# Designing a minibinder for an Alistipes protein-tyrosine kinase

The starting design is a 63-residue minibinder that lays two helices against a largely helical surface of its target, a protein-tyrosine kinase from Alistipes (possibly a single domain of it). All structures and outcomes here are computational predictions, untested by experiment.

Target: MKTEGHINITEEPTGHRTVEVKNVENIWLTDFEIARLFDVFVVAVTSNIRAIYKSEALNKYDTHSIKTTPDGGFLELYNMEMIAALAFRLRSPQARAFRRWLTLRPQSKTILIRIPDAEDAERTTVS

Starting binder: MLDLEGMSREEMREVISEAAFKAFKEFLKENGLSPKKFSPYRFAEDIREHAEEMVEEIEEAAQ

From the binder's first helix, Phe24 and Phe27 reach a nonpolar patch that includes the target's Met80, Phe88, Trp101 and Leu102. On its second helix, Asp46, Glu49, Glu53 and Glu57 pair with the target's Arg89, Arg91, Arg99 and Arg100, respectively.

Each mutant is built on, and compared with, the best design so far, called the incumbent. Edits are always to the binder.

## 1. Gly6→Thr

Gly6 lies in a loop, with no lasting target contact. The mutant is predicted to bind about as well as the incumbent and is not kept. Threonine also stays clear of the target, and a new contact between binder Ile58 and target Ile115 brings no evident benefit.

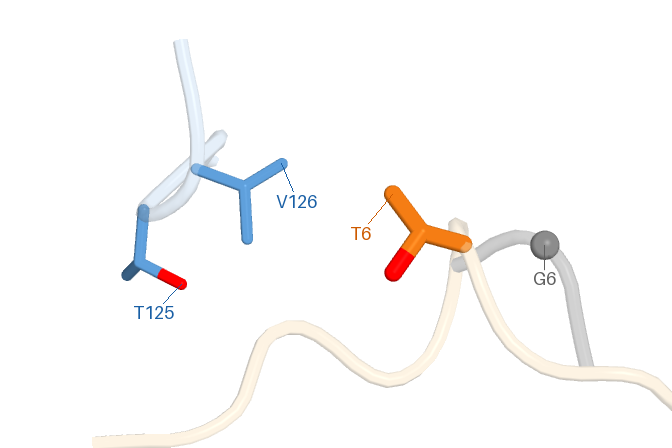
Gly6→Thr near target Thr125 and Val126, with the old residue gray, the new one orange and target residues blue. Here and below, any dashes link polar atoms that lie close in one sampled model; the text counts only contacts that most of the models share.

## 2. Leu33→His and His50→Tyr

Loop residue Leu33 rests on the target's Val24 and Glu25. His50, on the second helix, lies against target Phe88 and Arg99 and hydrogen-bonds to Thr103. The calculation disfavors the pair and finds no reliable placement for the binder. Tyrosine may be too long for the histidine's site, but either edit could be responsible.

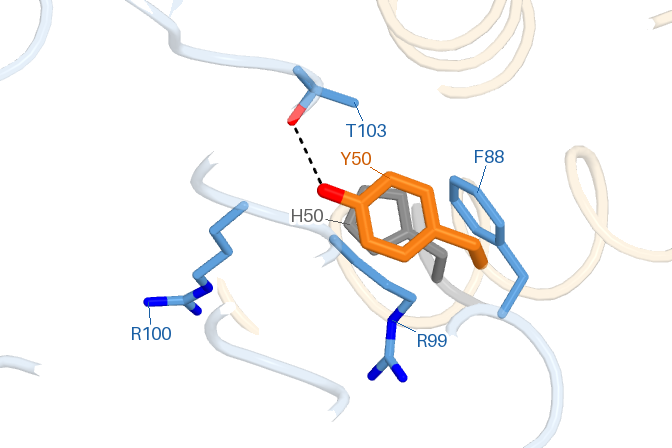
His50→Tyr with target Phe88, Arg99, Arg100 and Thr103.

## 3. Met1→Phe

The N-terminal methionine has no stable partner on the target. Predicted binding is essentially unchanged, so the incumbent stays. The ring only grazes target Leu112, probably burying too little surface to matter.

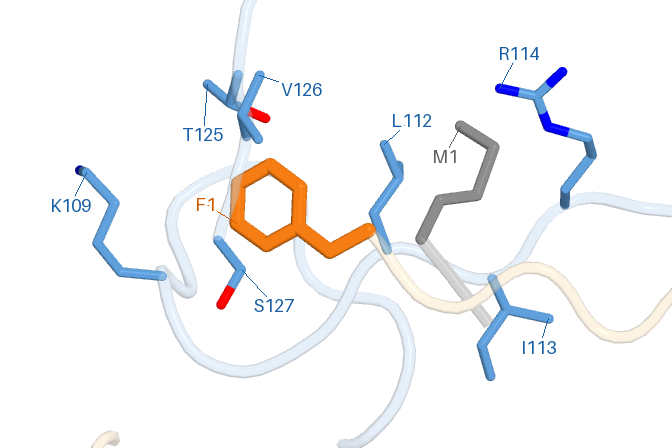
Met1→Phe near target Leu112, Ile113 and Arg114.

## 4. Phe27→Val

Phe27 sits among the target's Val24, Met80, Trp101, Leu102 and Arg105. This mutant is less likely to bind, by the model, and has no dependable pose. A short, branched valine presumably cannot fill the space that the ring occupies.

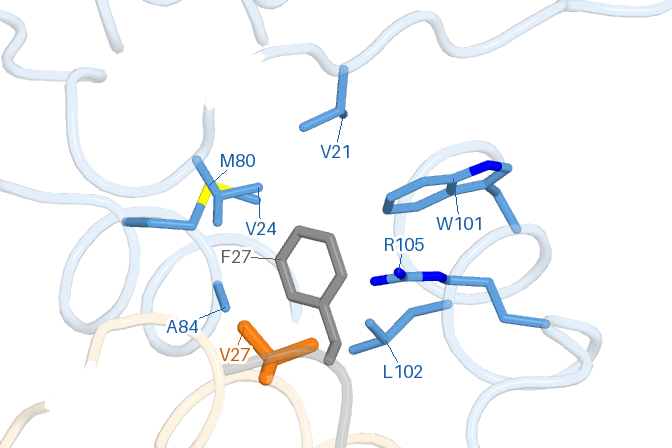
Phe27→Val with target Val24, Met80, Trp101, Leu102 and Arg105.

## 5. Ala23→Tyr and Phe27→Asp

Ala23 brushes target Leu102 and Thr103, one helical turn from Phe27 in its largely nonpolar pocket. The mutant underperforms in silico, and its placement is uncertain. Losing the ring could suffice, as it did with valine, and burying a carboxylate is generally costly. The tyrosine's own effect cannot be separated.

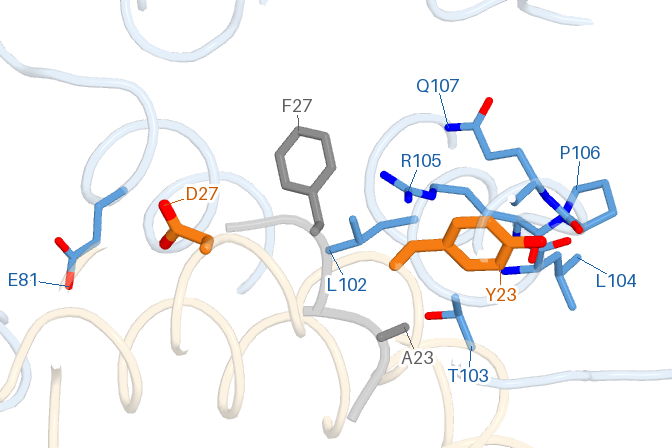
Phe27→Asp and Ala23→Tyr, overlaid on the earlier pose, near target Glu81, Leu102, Thr103 and Arg105.

## 6. Leu33→Gly

This edit removes the side chain that touches target Val24 and Glu25. The calculation has no real preference, and the incumbent stands. Glycine holds no contact, and the binder shifts, with its Phe43 trading target Phe88 for Ala57. Leucine thus seems dispensable, which casts more suspicion on His50→Tyr in mutant 2 without clearing Leu33→His.

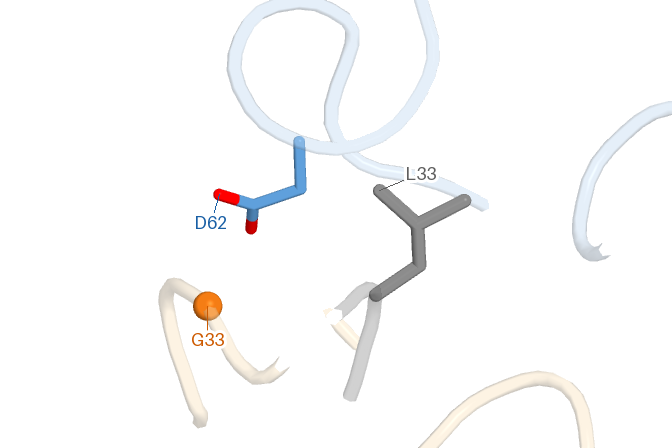
Leu33→Gly near target Asp62, with the old binder overlaid on the new pose.

## 7. Ala62→Ser

Ala62 ends the second helix without engaging the target. The mutant performs on a par with the incumbent in silico and is set aside. Serine finds no partner either, although binder Phe38 now meets target Leu58.

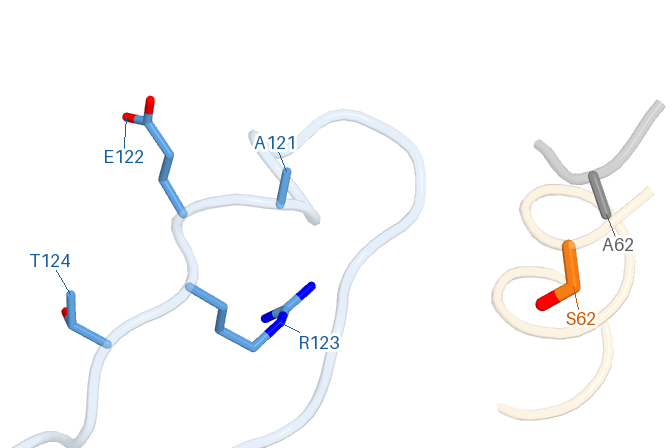
Ala62→Ser near target residues Ala121 to Thr124.

## 8. Met1→Ser

The unengaged N-terminal methionine now becomes small and polar. This edit is predicted to improve binding, and the mutant becomes the incumbent. Serine just reaches target Thr110, while binder Phe43 moves from target Phe88 to Ala57. That same exchange brought no gain in mutant 6, so the contacts do not explain the result.

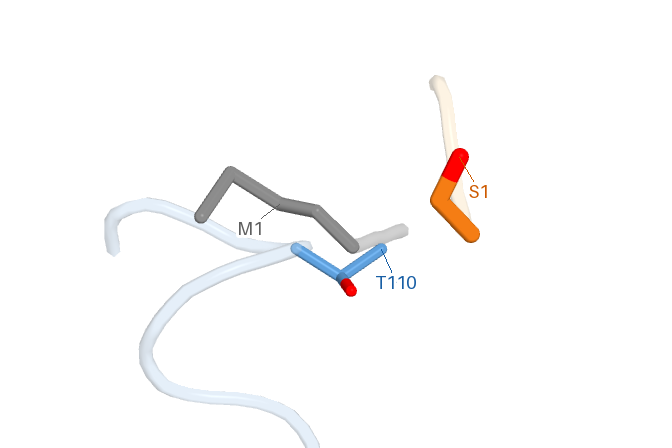
Met1→Ser beside target Thr110, with the old binder overlaid on the new pose.

## 9. Asp46→Gln and His50→Phe

Both binder residues lean on target Phe88. Asp46 also forms a salt bridge with target Arg89, while His50 touches Arg99 and hydrogen-bonds to Thr103. The mutant is predicted to bind worse, with no trustworthy pose. Glutamine lacks the charge and phenylalanine the hydrogen-bonding groups, so either loss may be the cause.

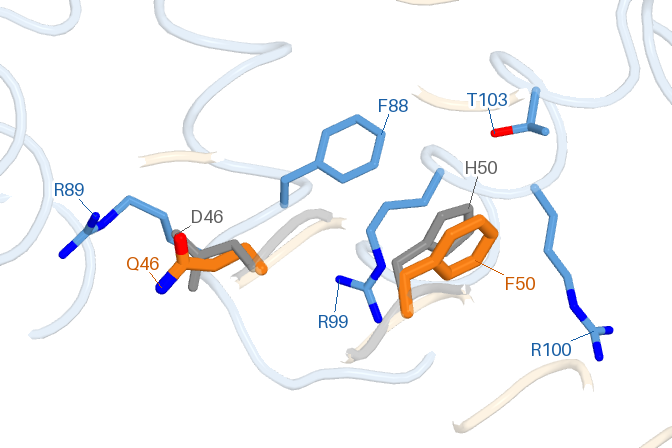
Asp46→Gln and His50→Phe with target Phe88, Arg89, Arg99 and Thr103.

## 10. Ala23→Asn

In the incumbent, Ala23 nestles against target Thr103 and Pro106. The calculation favors the edit, which is carried forward. Asparagine hydrogen-bonds to the target's backbone at Leu102 and Thr103, bonds to Gln107 as well, and lies against Arg105. Its amide probably satisfies polar groups exposed near the end of a target helix, which a methyl group cannot do.

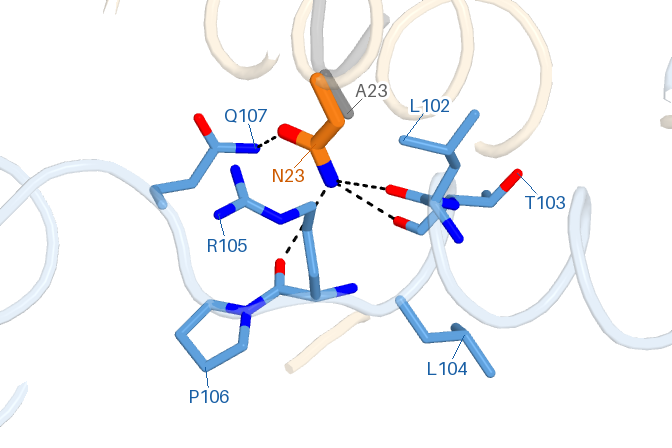
Ala23→Asn alongside target residues Leu102 to Gln107.

## 11. Arg42→Lys

Arg42, on the second helix, touches target Ser55 and Ala57. With lysine, the design is more likely to bind, by the model, and takes over as incumbent. Lysine keeps the Ala57 contact and adds a backbone-mediated hydrogen bond with target Arg89, while binder His50 loses touch with target Arg100. Since the charge is conserved, the slimmer side chain may simply fit better.

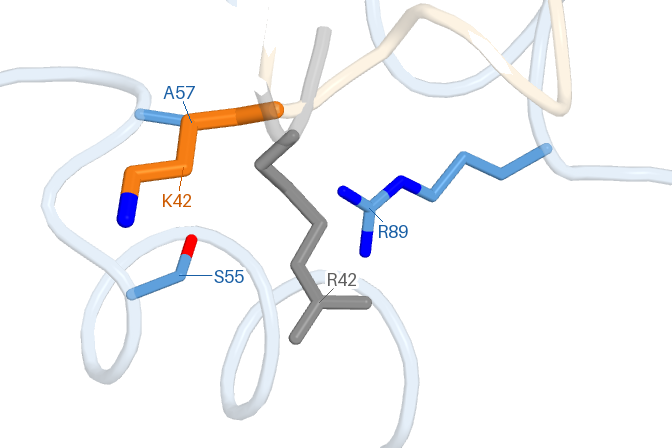
Arg42→Lys with target Ser55, Ala57 and Arg89.

## 12. Glu26→Asp

Glu26, on the first helix, makes no persistent target contact. Shortening it leaves predicted binding about level, and the edit is not kept. Aspartate is equally unengaged and carries the same charge.

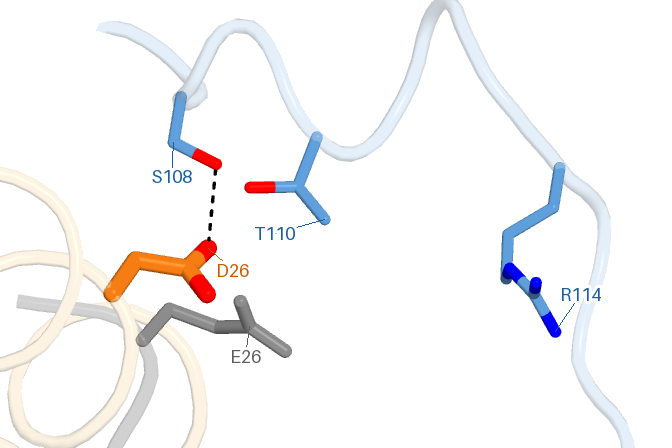
Glu26→Asp near target Ser108, Thr110 and Arg114.

## 13. Glu26→Asp and Lys37→Ala

Glu26 is free of the target, while loop residue Lys37 skims target Ala57, Leu58 and Asn59. Together the edits are predicted to impair binding. Asp26 remains unengaged, and Ala37 settles against Asn59. Because Glu26→Asp alone was neutral, losing the lysine is the likelier cause.

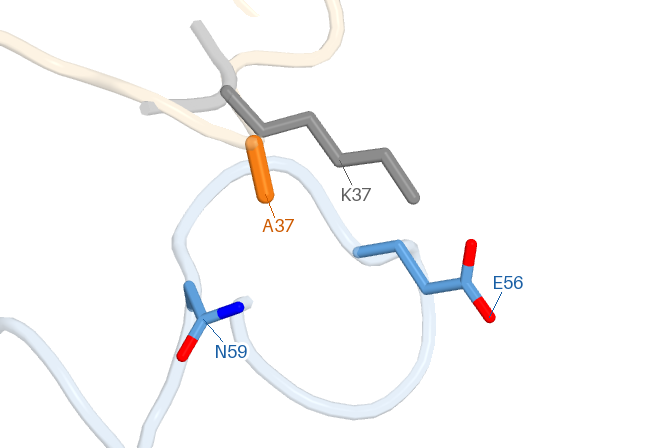
Lys37→Ala near target Glu56 and Asn59.

## 14. Lys22→Arg and Gly32→Arg

Lys22, on the first helix, lightly touches target Ile111, and loop residue Gly32 grazes target Glu25. The model finds the mutant about as likely to bind, so the incumbent remains. Arg22 lies against target Gln107, and Arg32 finds no regular partner. Both positions appear peripheral.

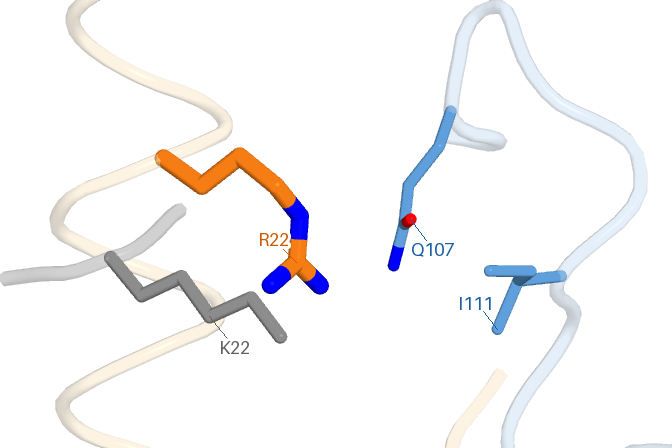
Lys22→Arg with target Gln107 and Ile111.

## 15. Lys37→Ala

Here Lys37, at the fringe of the target's Ala57–Asn59 loop, is edited alone. The mutant underperforms in silico, consistent with mutant 13. Alanine only brushes that loop and target Asp62, while binder His50 regains target Arg100. Such light contacts explain little, but lysine's positive charge may help near the acidic Asp62.

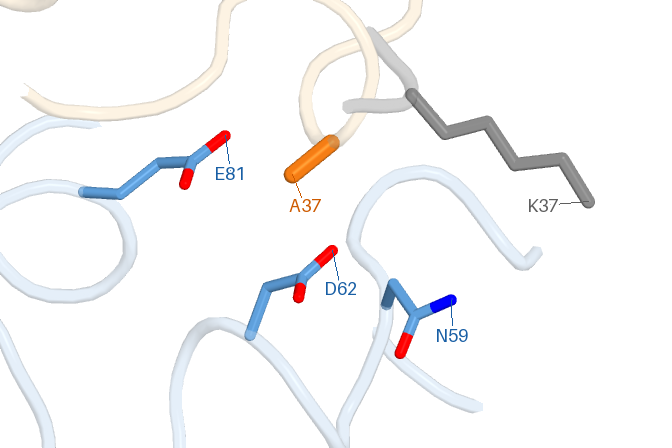
Lys37→Ala near target Asn59, Asp62 and Glu81, with the old binder overlaid on the new pose.

## 16. Phe24→Thr and Glu49→Arg

Phe24 presses on target Ala84, Ala85 and Leu102, while Glu49 now only skims target Arg91. The mutant is predicted to bind far better and becomes the incumbent.

Thr24 lightly touches target Ala84, Phe88 and Leu102, and Arg49 has no fixed partner. Binder Leu28 gains target Met80 and binder Phe43 gains target Leu58, although Asn23 loses its bond to the target's Leu102 backbone. Removing a bulky ring may let neighboring residues seat better, but neither edit is tested alone, so the credit belongs to the pair.

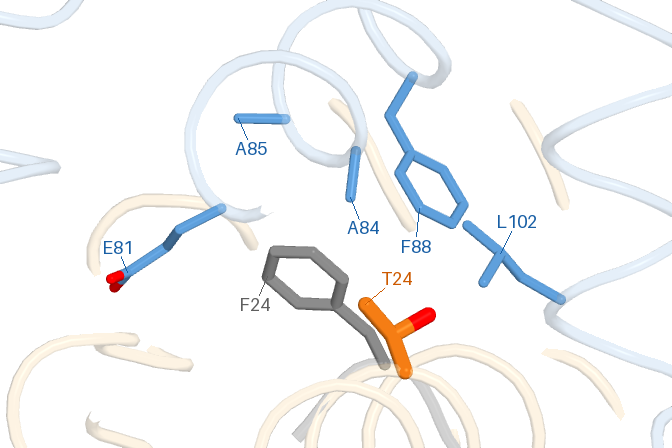
Phe24→Thr with target Ala84, Ala85, Phe88 and Leu102.

## 17. Leu28→Lys and Glu57→Phe

Leu28 rests on target Met80 and Glu81, and Glu57 forms salt bridges with target Arg96 and Arg100. The calculation strongly disfavors this mutant. Lys28 pairs with Glu81 but leaves Met80, and Phe57 lies against Arg100 with no charge to offer. The pose shifts, parting binder Ala20 from target Phe88. The new ion pair apparently cannot repay the lost packing and salt bridges, though each edit's share is unknown.

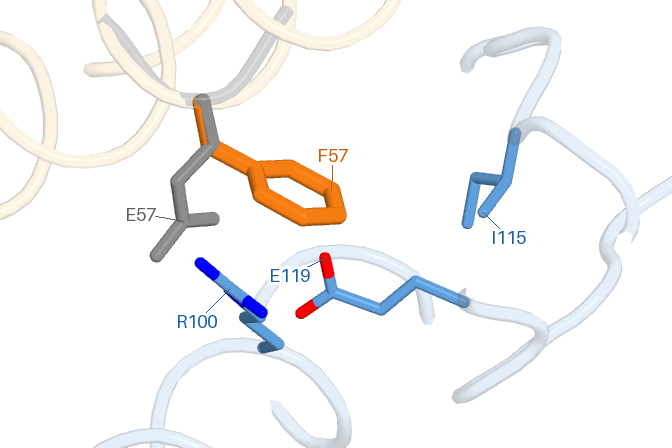
Glu57→Phe near target Arg100, Ile115 and Glu119, with the old binder overlaid on the new pose.

## 18. Asp3→Asn and Glu26→Asp

Loop residue Asp3 is off the interface, and Glu26 now just reaches target Lys109. Predicted binding hardly moves, and the incumbent is retained. Neither new residue holds a target contact, suggesting that little depends on them.

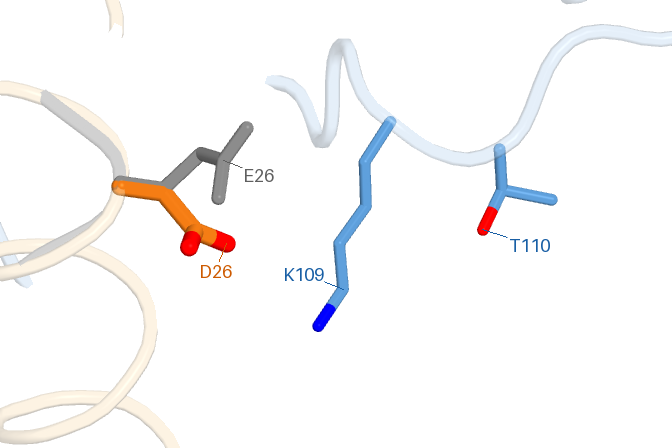
Glu26→Asp near target Lys109 and Thr110.

## What the target asks of a binder

The best design is mutant 16, carrying Met1→Ser, Ala23→Asn, Phe24→Thr, Arg42→Lys and Glu49→Arg. It is predicted to bind far better than the starting design, with a confidently modelled interface.

Final binder: SLDLEGMSREEMREVISEAAFKNTKEFLKENGLSPKKFSPYKFAEDIRRHAEEMVEEIEEAAQ

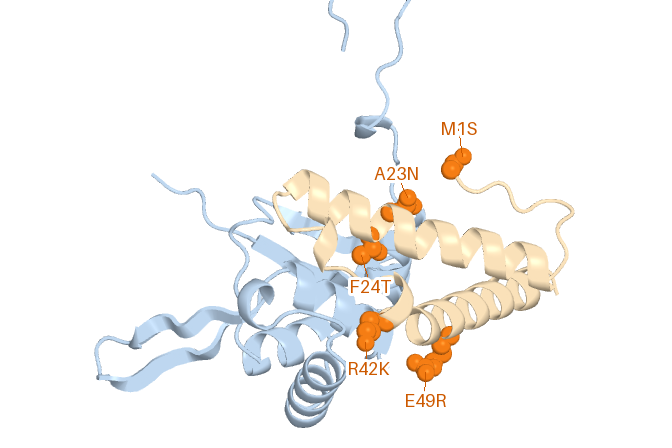
The final complex, with the target pale blue, the binder pale orange and side chains that differ from the start shown as orange spheres.

On the binder's first helix, the predictions favor a large nonpolar ring at position 27, filling the pocket around target Met80, Trp101 and Leu102, with Leu28 packing alongside. Position 23 suits a small amide that can bond to the target's Thr103 backbone and Gln107. Threonine is favored over phenylalanine at 24, at least together with Arg49.

On the second helix, the best model gathers Asp46, Ile47 and His50 around target Phe88, with the histidine bonded to Thr103. Binder acids meet target arginines across the interface: Glu30 with Arg105, Asp46 with Arg89, Glu53 with Arg96 and Arg99, and Glu57 with Arg96 and Arg100. Lysine is favored at 37, where it finally pairs with target Asp62, and at 42, where it bonds to the target's Ser55 backbone. Serine at position 1 is favored for unclear reasons.

The predictions argue against shrinking Phe27 or stripping Lys37. More tentatively, since the evidence comes from paired edits, they discourage larger aromatics at 50, a charge at 28, and neutralizing Asp46 or Glu57.